Mutations in a minibinder against a Micromonosporaceae hemerythrin-like protein

The binder covered a helical surface on its target, a hemerythrin-like domain-containing protein from Micromonosporaceae. Along this surface, alanine, valine, leucine and isoleucine side chains lay among charged and polar ones. All structures and effects on binding described here were computed by a prediction model, not measured in a laboratory.

Target sequence: MDSNSSEYARFLAYGTQLLEIHVDLRDMLADLREGVIPERDLATHCLAFCAAVTRHHTGEDTGVFPVLAELHPELRDFLAGLVRDHNQIAHLLGGVGKTARLLQQEDDPERVIRLQEQLNAVAAVLETHFIGEEKRLVAVLNALDPSVGLTGLTG

Starting binder, 82 residues: SAELDKLVKEKIELLRKVNKEEGSDYDITDDMSVFDLQVAGVELKNEFPEYSSEITAAQVRVAKQYEGDNRKWLREEYGYHQ

This is the structural model for those sequences.
């Protein structure tokens, strides 16, 4: 009995891992939008956020989703839709990144306004994507045996 | 939910109106997902800034309803606080 207690060592189920990375990304975006980042640091934090989202989606596209598609063929159309969502998000983040880099080159109030508009648009689109992904995949991911060795959820 | 469906339909009608008034052919369909609808709104308000206020208001309404519908479900299933 007691010799098996280490087998219950803390393993976060894969669906919980998905929820936690999404919370982290939501928090980063909220900080950018709510004025807690000093304006002189805003562009750098925007670029870090874009990179974090990109890493997360790349891990899903190349690691998580191919494994899910193999184990659950009924999800293949849904997962392809999520990859398409990721491409649309990458397009929007490309705009954020471009504006952030221009702001680093020249301090311009219009670029700060544009960046905030882009971040608000990204927030709405990304939240919709996260919820749809979570509703469909969290239970499936939590049902997977840890021995599957799924990687890529956290980036 | 019925309220989300109503707000989605209203936003679809708004974006179709923008297409018609501006001669744009952005693809707006009755069966588009909430995600696609939000992306379409962003693209059209970027292209036609004079509609930005109206499209943003519709975006916020849809996002708030969608989030509200789904956060209760996530909290109950997984205990997550958002």
């Amino acid at each position: 009995m007691d010799s098996n207690s280490s087998e219950y060592a803390r393993f976060l189920a894969y669906g919980t891992q998905l929820l936690e990375i999404h919370v982290d990304l939501r928090d980063m975006l909220a900080d950018l939008r709510e004025g807690v980042i000093p304006e002189r640091d805003l562009a750098t934090h925007c670029l870090a956020f874009c990179a974090a989202v990109t890493r997360h989606h790349t891990g899903e596209d190349t690691g998580v989703f191919p494994v899910l598609a193999e184990l659950h063929p009924e999800l293949r159309d849904f997962l392809a839709g999520l990859v398409r969502d990721h491409n649309q998000i990458a397009h929007l983040l490309g705009g954020v990144g471009k504006t952030a880099r221009l702001l680093q080159q020249e301090d311009d109030p219009e670029r700060v306004i544009r960046l905030q508009e882009q971040l608000n648009a990204v927030a709405a689109v990304l939240e919709t994507h996260f919820i749809g992904e979570e509703k469909r995949l969290v239970a499936v991911l939590n049902a997977l045996d840890p021995s599957v060795g799924l990687t890529g959820l956290t980036g | 939910s019925a309220e989300l469906d109503k707000l989605v339909k209203e936003k679809i009608e708004l974006l179709r109106k923008v297409n018609k008034e501006e001669g744009s052919d952005y693809d707006i369909t009755d069966d588009m997902s909430v995600f696609d609808l939000q992306v379409a709104g962003v693209e059209l308000k970027n292209e036609f800034p004079e509609y930005s206020s109206e499209i943003t208001a519709a975006q916020v309404r849809v996002a708030k309803q969608y989030e509200g519908d789904n956060r209760k479900w996530l909290r109950e299933e997984y205990g997550y606080h958002q």

The binder made contact mainly through helices 2 and 3. Each variant was built from and compared with the current lead, the best design up to that point. Target residues are marked as such below, and all others belong to the binder.

V39→R replaced a helix 2 valine that lay against target Q88 and V125. Predicted affinity fell sharply. The binder could no longer be placed reliably, perhaps because a long, charged side chain did not fit this partly nonpolar spot.

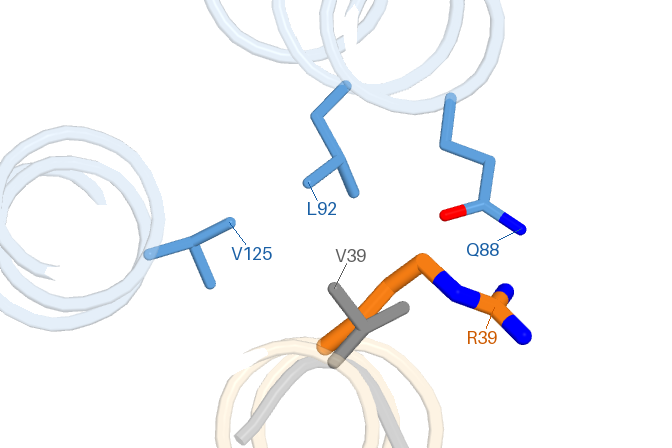
V39→R beside target Q88, L92 and V125, with the old side chain gray, the new one orange and target residues blue. Dashes in these pictures mark polar contacts in a single prediction; the text goes by what most predictions agree on, which may be fewer bonds.

Y66→D removed a helix 3 ring that rested on target T128 and I131. Predicted affinity was essentially unchanged, and the mutation was not kept. The aspartate hydrogen-bonded to target T128, which may have offset the lost packing.

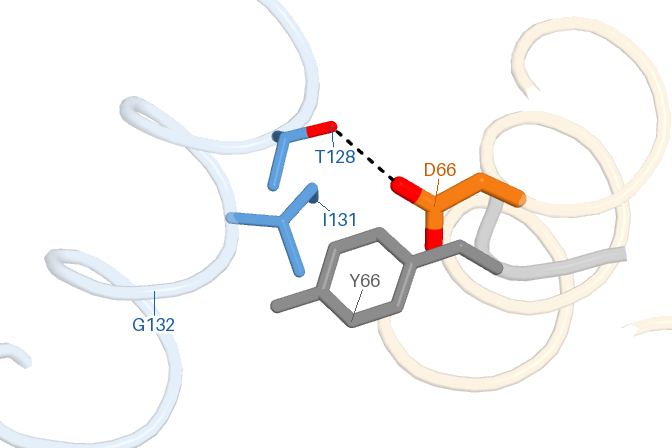
Y66→D with target T128, I131 and G132.

N70→R changed a helix 3 asparagine that touched target I131 and hydrogen-bonded to target K135. The variant outperformed the starting design in silico and became the current lead. Arginine kept the contact with target I131 and formed a salt bridge to target E134, which probably outweighed repulsion from nearby target R26. Elsewhere, L74 came against target L19, while E43 lost its hydrogen bond to target H91.

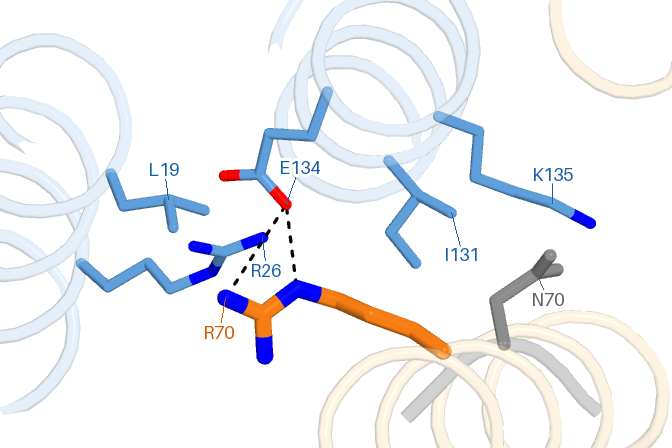
N70→R with target R26, I131, E134 and K135.

F35→M, Y66→N and L74→I came together. F35 on helix 2 had nestled among target D85, Q88, I89, V125 and H129; on helix 3, Y66 had met target T128 and I131, and L74 target L19. The combination was expected to hurt binding. Methionine kept most of the ring's neighbors, N66 retained only target I131, and I74 merely grazed target L19. Looser packing was a plausible cause, though no single mutation could be blamed.

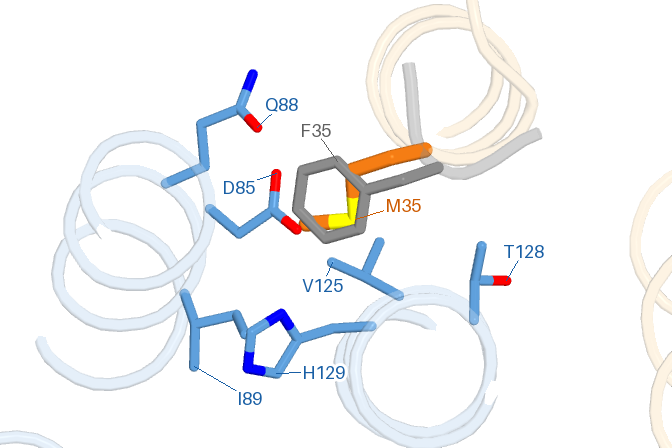
F35→M with target D85, Q88, I89, V125 and H129.

Q59→M altered a helix 3 glutamine lying against target A124. This variant underperformed badly in silico. Methionine touched the same alanine and other residues gained contacts, so the contacts did not explain the loss.

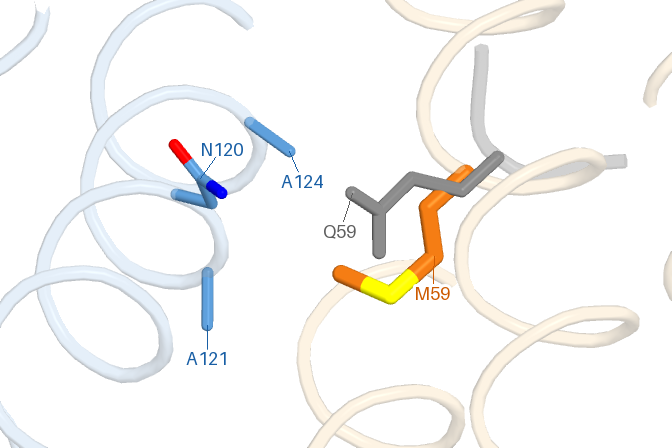
Q59→M with target N120, A121 and A124.

V39→Q put a neutral amide in place of the valine, which in the current lead touched target V125. Predicted affinity dropped steeply. The binder adopted a different pose, with Q39 against target P66, A69 and R76. Together with the arginine result, this suggested that the original site favored a compact, nonpolar residue.

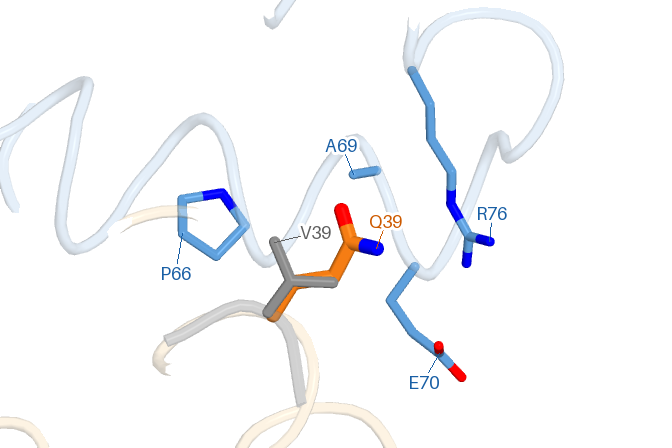
V39→Q with target P66, A69, E70 and R76, the old binder superimposed on the new pose.

V34→I on helix 2 was paired with Y66→R. Both original residues contacted target T128, and the tyrosine also reached target I131. The pair was expected to hurt binding severely. Those contacts survived and R66 added a hydrogen bond to the backbone of target T128, although W73 left target V138. Such modest changes offered no clear explanation.

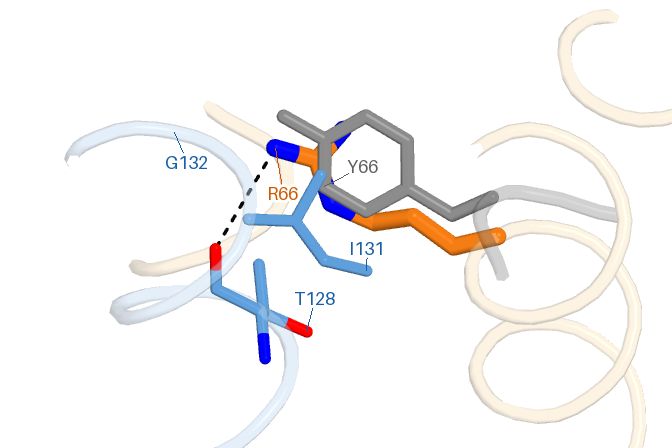
Y66→R with target T128, I131 and G132.

Q38→R and Q59→N replaced glutamines on helices 2 and 3 that touched target T128 and A124, respectively. The variant underperformed in silico. R38 lay over target A124 and V125, N59 had no lasting contact, and V42 lost target A121. The shorter amide may have lacked reach, or the charge may have suited its nonpolar neighbors poorly.

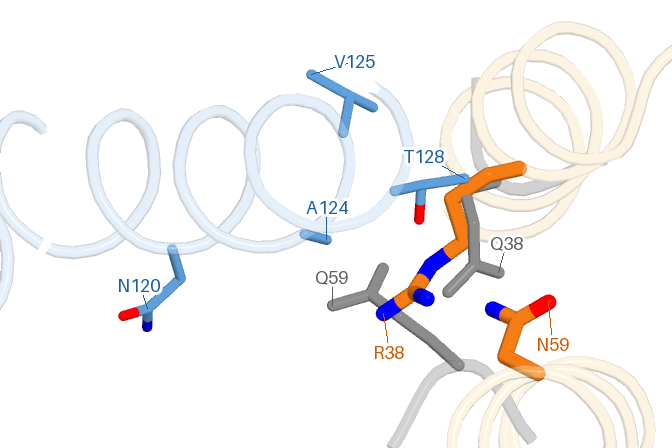
Q38→R and Q59→N with target N120, A124, V125 and T128.

R70→M removed the charge from the residue that touched target I131 and paired with target E134. A large fall in predicted affinity followed. Methionine lay against target I131, E134 and K135 but could not form a salt bridge, suggesting that packing alone was no substitute.

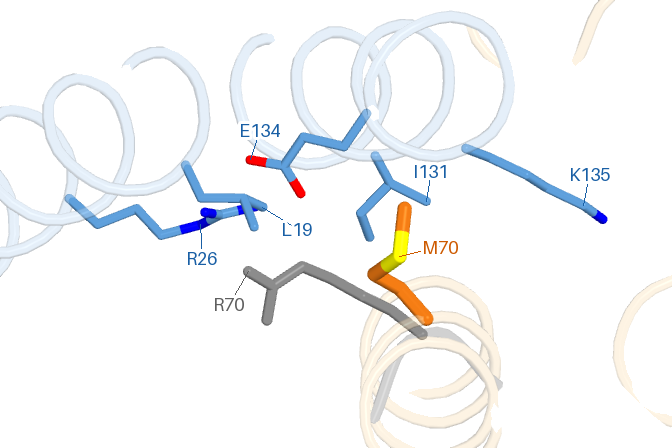
R70→M with target R26, I131, E134 and K135.

Y66→W enlarged the ring on target T128 and I131, while L74→S shortened the residue on target L19. In silico, the variant underperformed by a wide margin. Tryptophan added a contact with target E127 and a hydrogen bond to the backbone of target T128, whereas serine lost touch with the target. Either the extra bulk or the missing leucine contact could have been responsible.

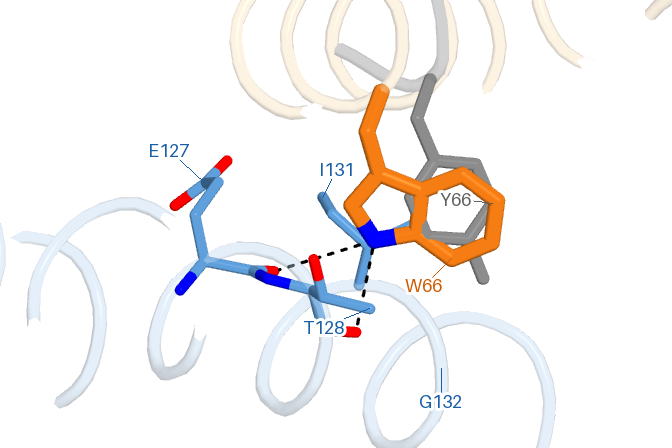
Y66→W with target E127, T128, I131 and G132.

V34→I, Q38→N and W73→F changed two residues beside target T128 and a helix 3 tryptophan spanning target E134, K135 and V138. Predicted affinity fell a long way. No dependable pose emerged, so the cause could not be traced.

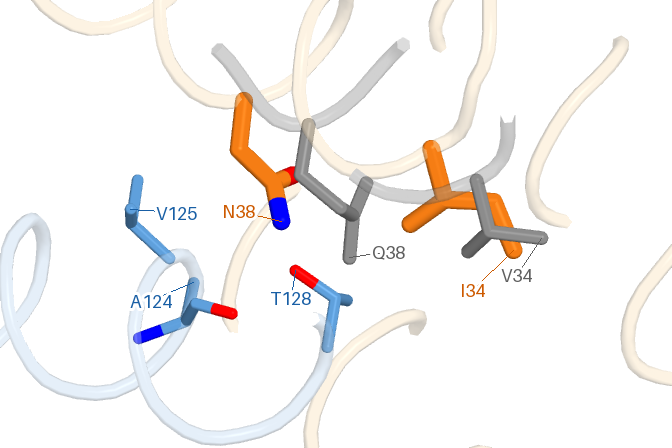
Q38→N and V34→I with target A124, V125 and T128.

R70→K kept the positive charge at the position that touched target I131 and bridged to target E134. It was expected to hurt binding greatly, and the binder's placement became uncertain. Arginine's longer reach and broad, hydrogen-bonding guanidinium group probably mattered in addition to its charge.

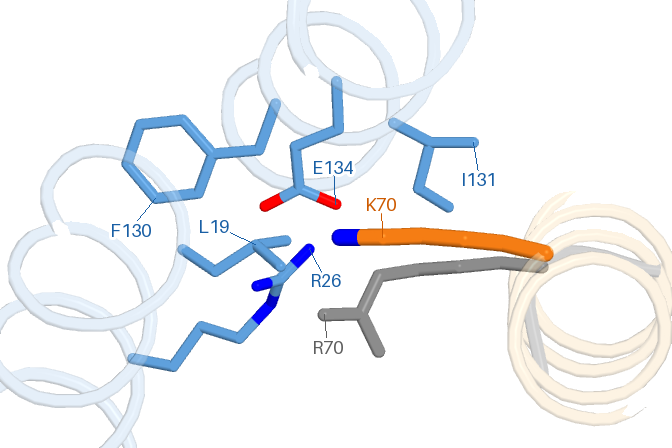
R70→K with target R26, I131 and E134, the variant superimposed on the earlier pose.

V34→A trimmed the valine resting on target T128. Predicted affinity fell. Alanine scarcely reached the threonine, so this position seemed to need more bulk than a methyl group.

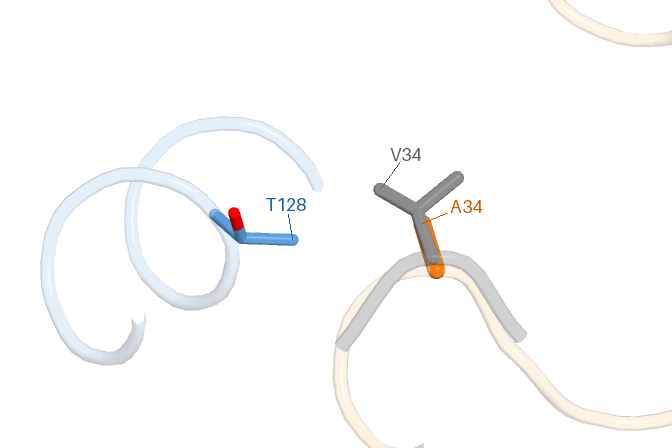
V34→A with target T128.

Q38→K and L74→V replaced residues touching target T128 and L19, respectively. The variant heavily underperformed in silico and gave no trustworthy pose. It echoed earlier variants with a positive charge at 38 or a substitute for L74, but neither change was ever tested alone.

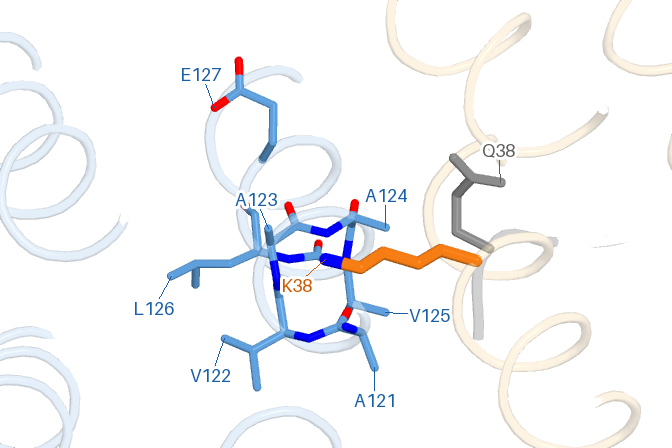
Q38→K with target A121, A124, V125 and E127, the variant superimposed on the earlier pose.

K45→M on helix 2 came with T56→V and E67→Y on helix 3. K45 and T56 had no persistent target contacts, and E67 sat near the similarly charged target E127. Predicted affinity rose, and all three mutations entered the current lead. M45 met target E117 and A121, V56 met target E117, and Y67 lay against target E127, while Q38 moved onto target A124 and V125. Broader packing and relief of charge repulsion were both likely contributors, though their shares could not be separated.

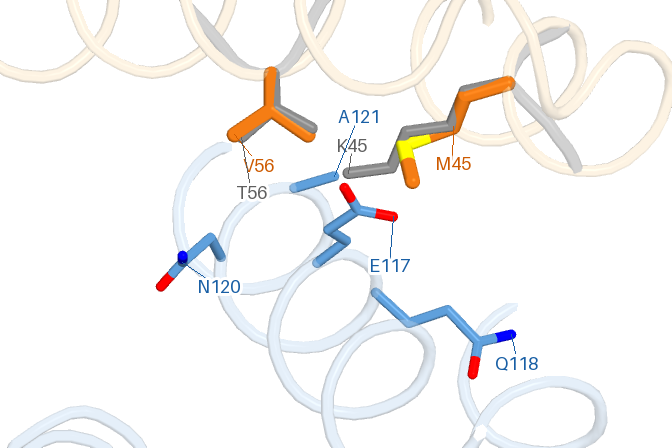
K45→M and T56→V with target E117, Q118, N120 and A121, the old binder superimposed on the new pose.

D36→Y changed a helix 2 aspartate that by then made no regular contact with the target. The result was a steep drop in predicted affinity. Tyrosine found no partner either, but the pose shifted, separating V39 and E43 from target L92 and V56 from target E117. The harm therefore appeared to be indirect.

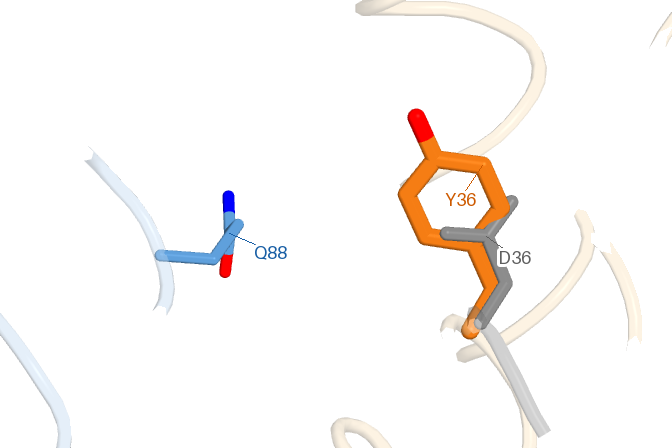
D36→Y with target Q88.

A63→S added a hydroxyl to a helix 3 residue facing target A124. The variant outperformed the current lead in silico and replaced it. Serine touched the same alanine, leaving the gain unexplained by the contacts.

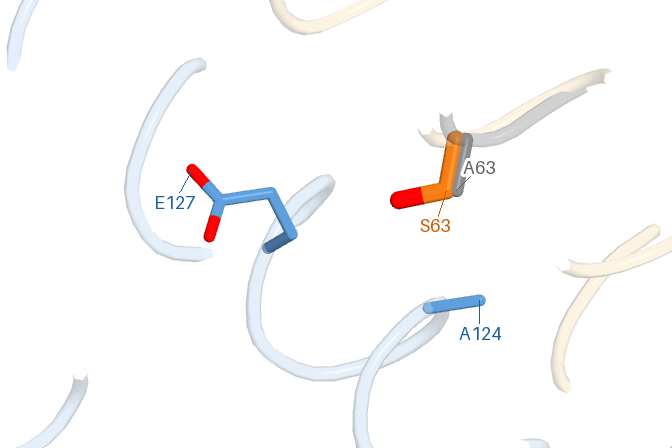
A63→S with target A124 and E127.

V34→L and Y66→N changed the valine on target T128 and the tyrosine on target T128 and I131. The pair was expected to help binding and was carried forward. L34 stayed on target T128, N66 touched only target I131, and Y67 gained target R26. Leucine may have filled the space better beside a smaller residue at 66. Neither mutation was tested alone, and Y66→N had also appeared in a variant that underperformed in silico.

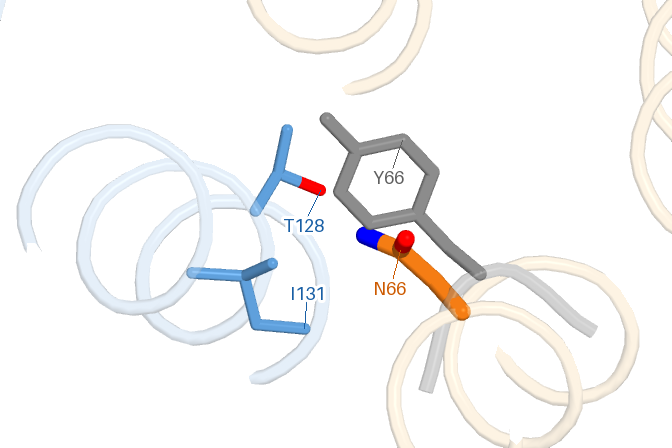
Y66→N with target T128 and I131.

Y78→F removed the hydroxyl from a helix 3 tyrosine that only brushed target A139. Predicted affinity held about level, so the current lead stayed. Phenylalanine settled against target V138, and the hydroxyl seemed to matter little at this edge of the interface.

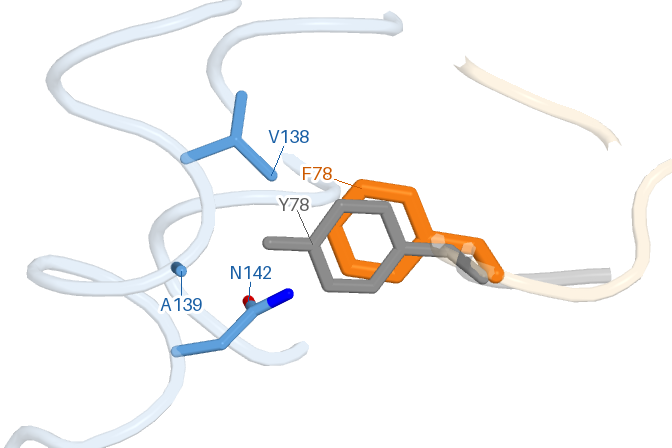
Y78→F with target V138, A139 and N142.

The best design overall carried V34→L, K45→M, T56→V, A63→S, Y66→N, E67→Y and N70→R. It far outperformed the starting binder in silico, and its interface was predicted with confidence.

Final sequence: SAELDKLVKEKIELLRKVNKEEGSDYDITDDMSLFDLQVAGVELMNEFPEYSSEIVAAQVRVSKQNYGDRRKWLREEYGYHQ

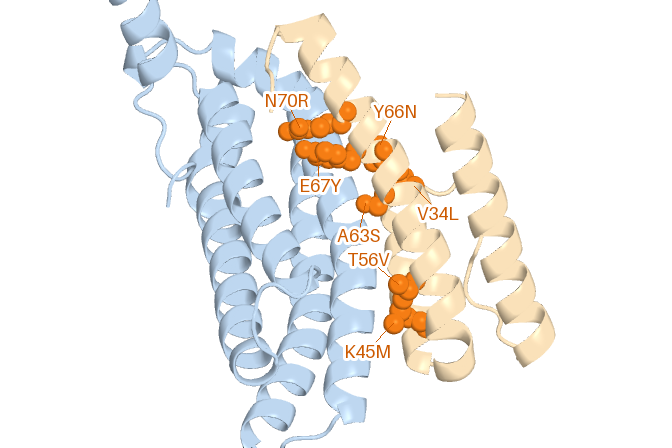
The final complex, with the target pale blue, the binder pale orange and side chains that differ from the start as orange spheres.

On helix 2, the predictions favored a largely nonpolar face: L34 on target T128, F35 among target I89, V125 and H129, V39 and V42 around target L92, and M45 by target E117 and A121. Neutral Q38 covered target A124 and V125. On helix 3, single mutations gave the clearest support to arginine at 70, paired with target E134, and to glutamine at 59 and serine at 63, both beside target A124. V56, N66, Y67, W73 and L74 completed the interface, but the evidence for those side chains came from combined mutations.

The predictions argued against long polar or charged residues at 39, alanine at 34, tyrosine at 36, methionine at 59, and methionine or lysine at 70. With less certainty, they also disfavored a positive charge at 38, isoleucine at 34, arginine or tryptophan at 66, an acid facing target E127, and replacing the leucine that lay on target L19.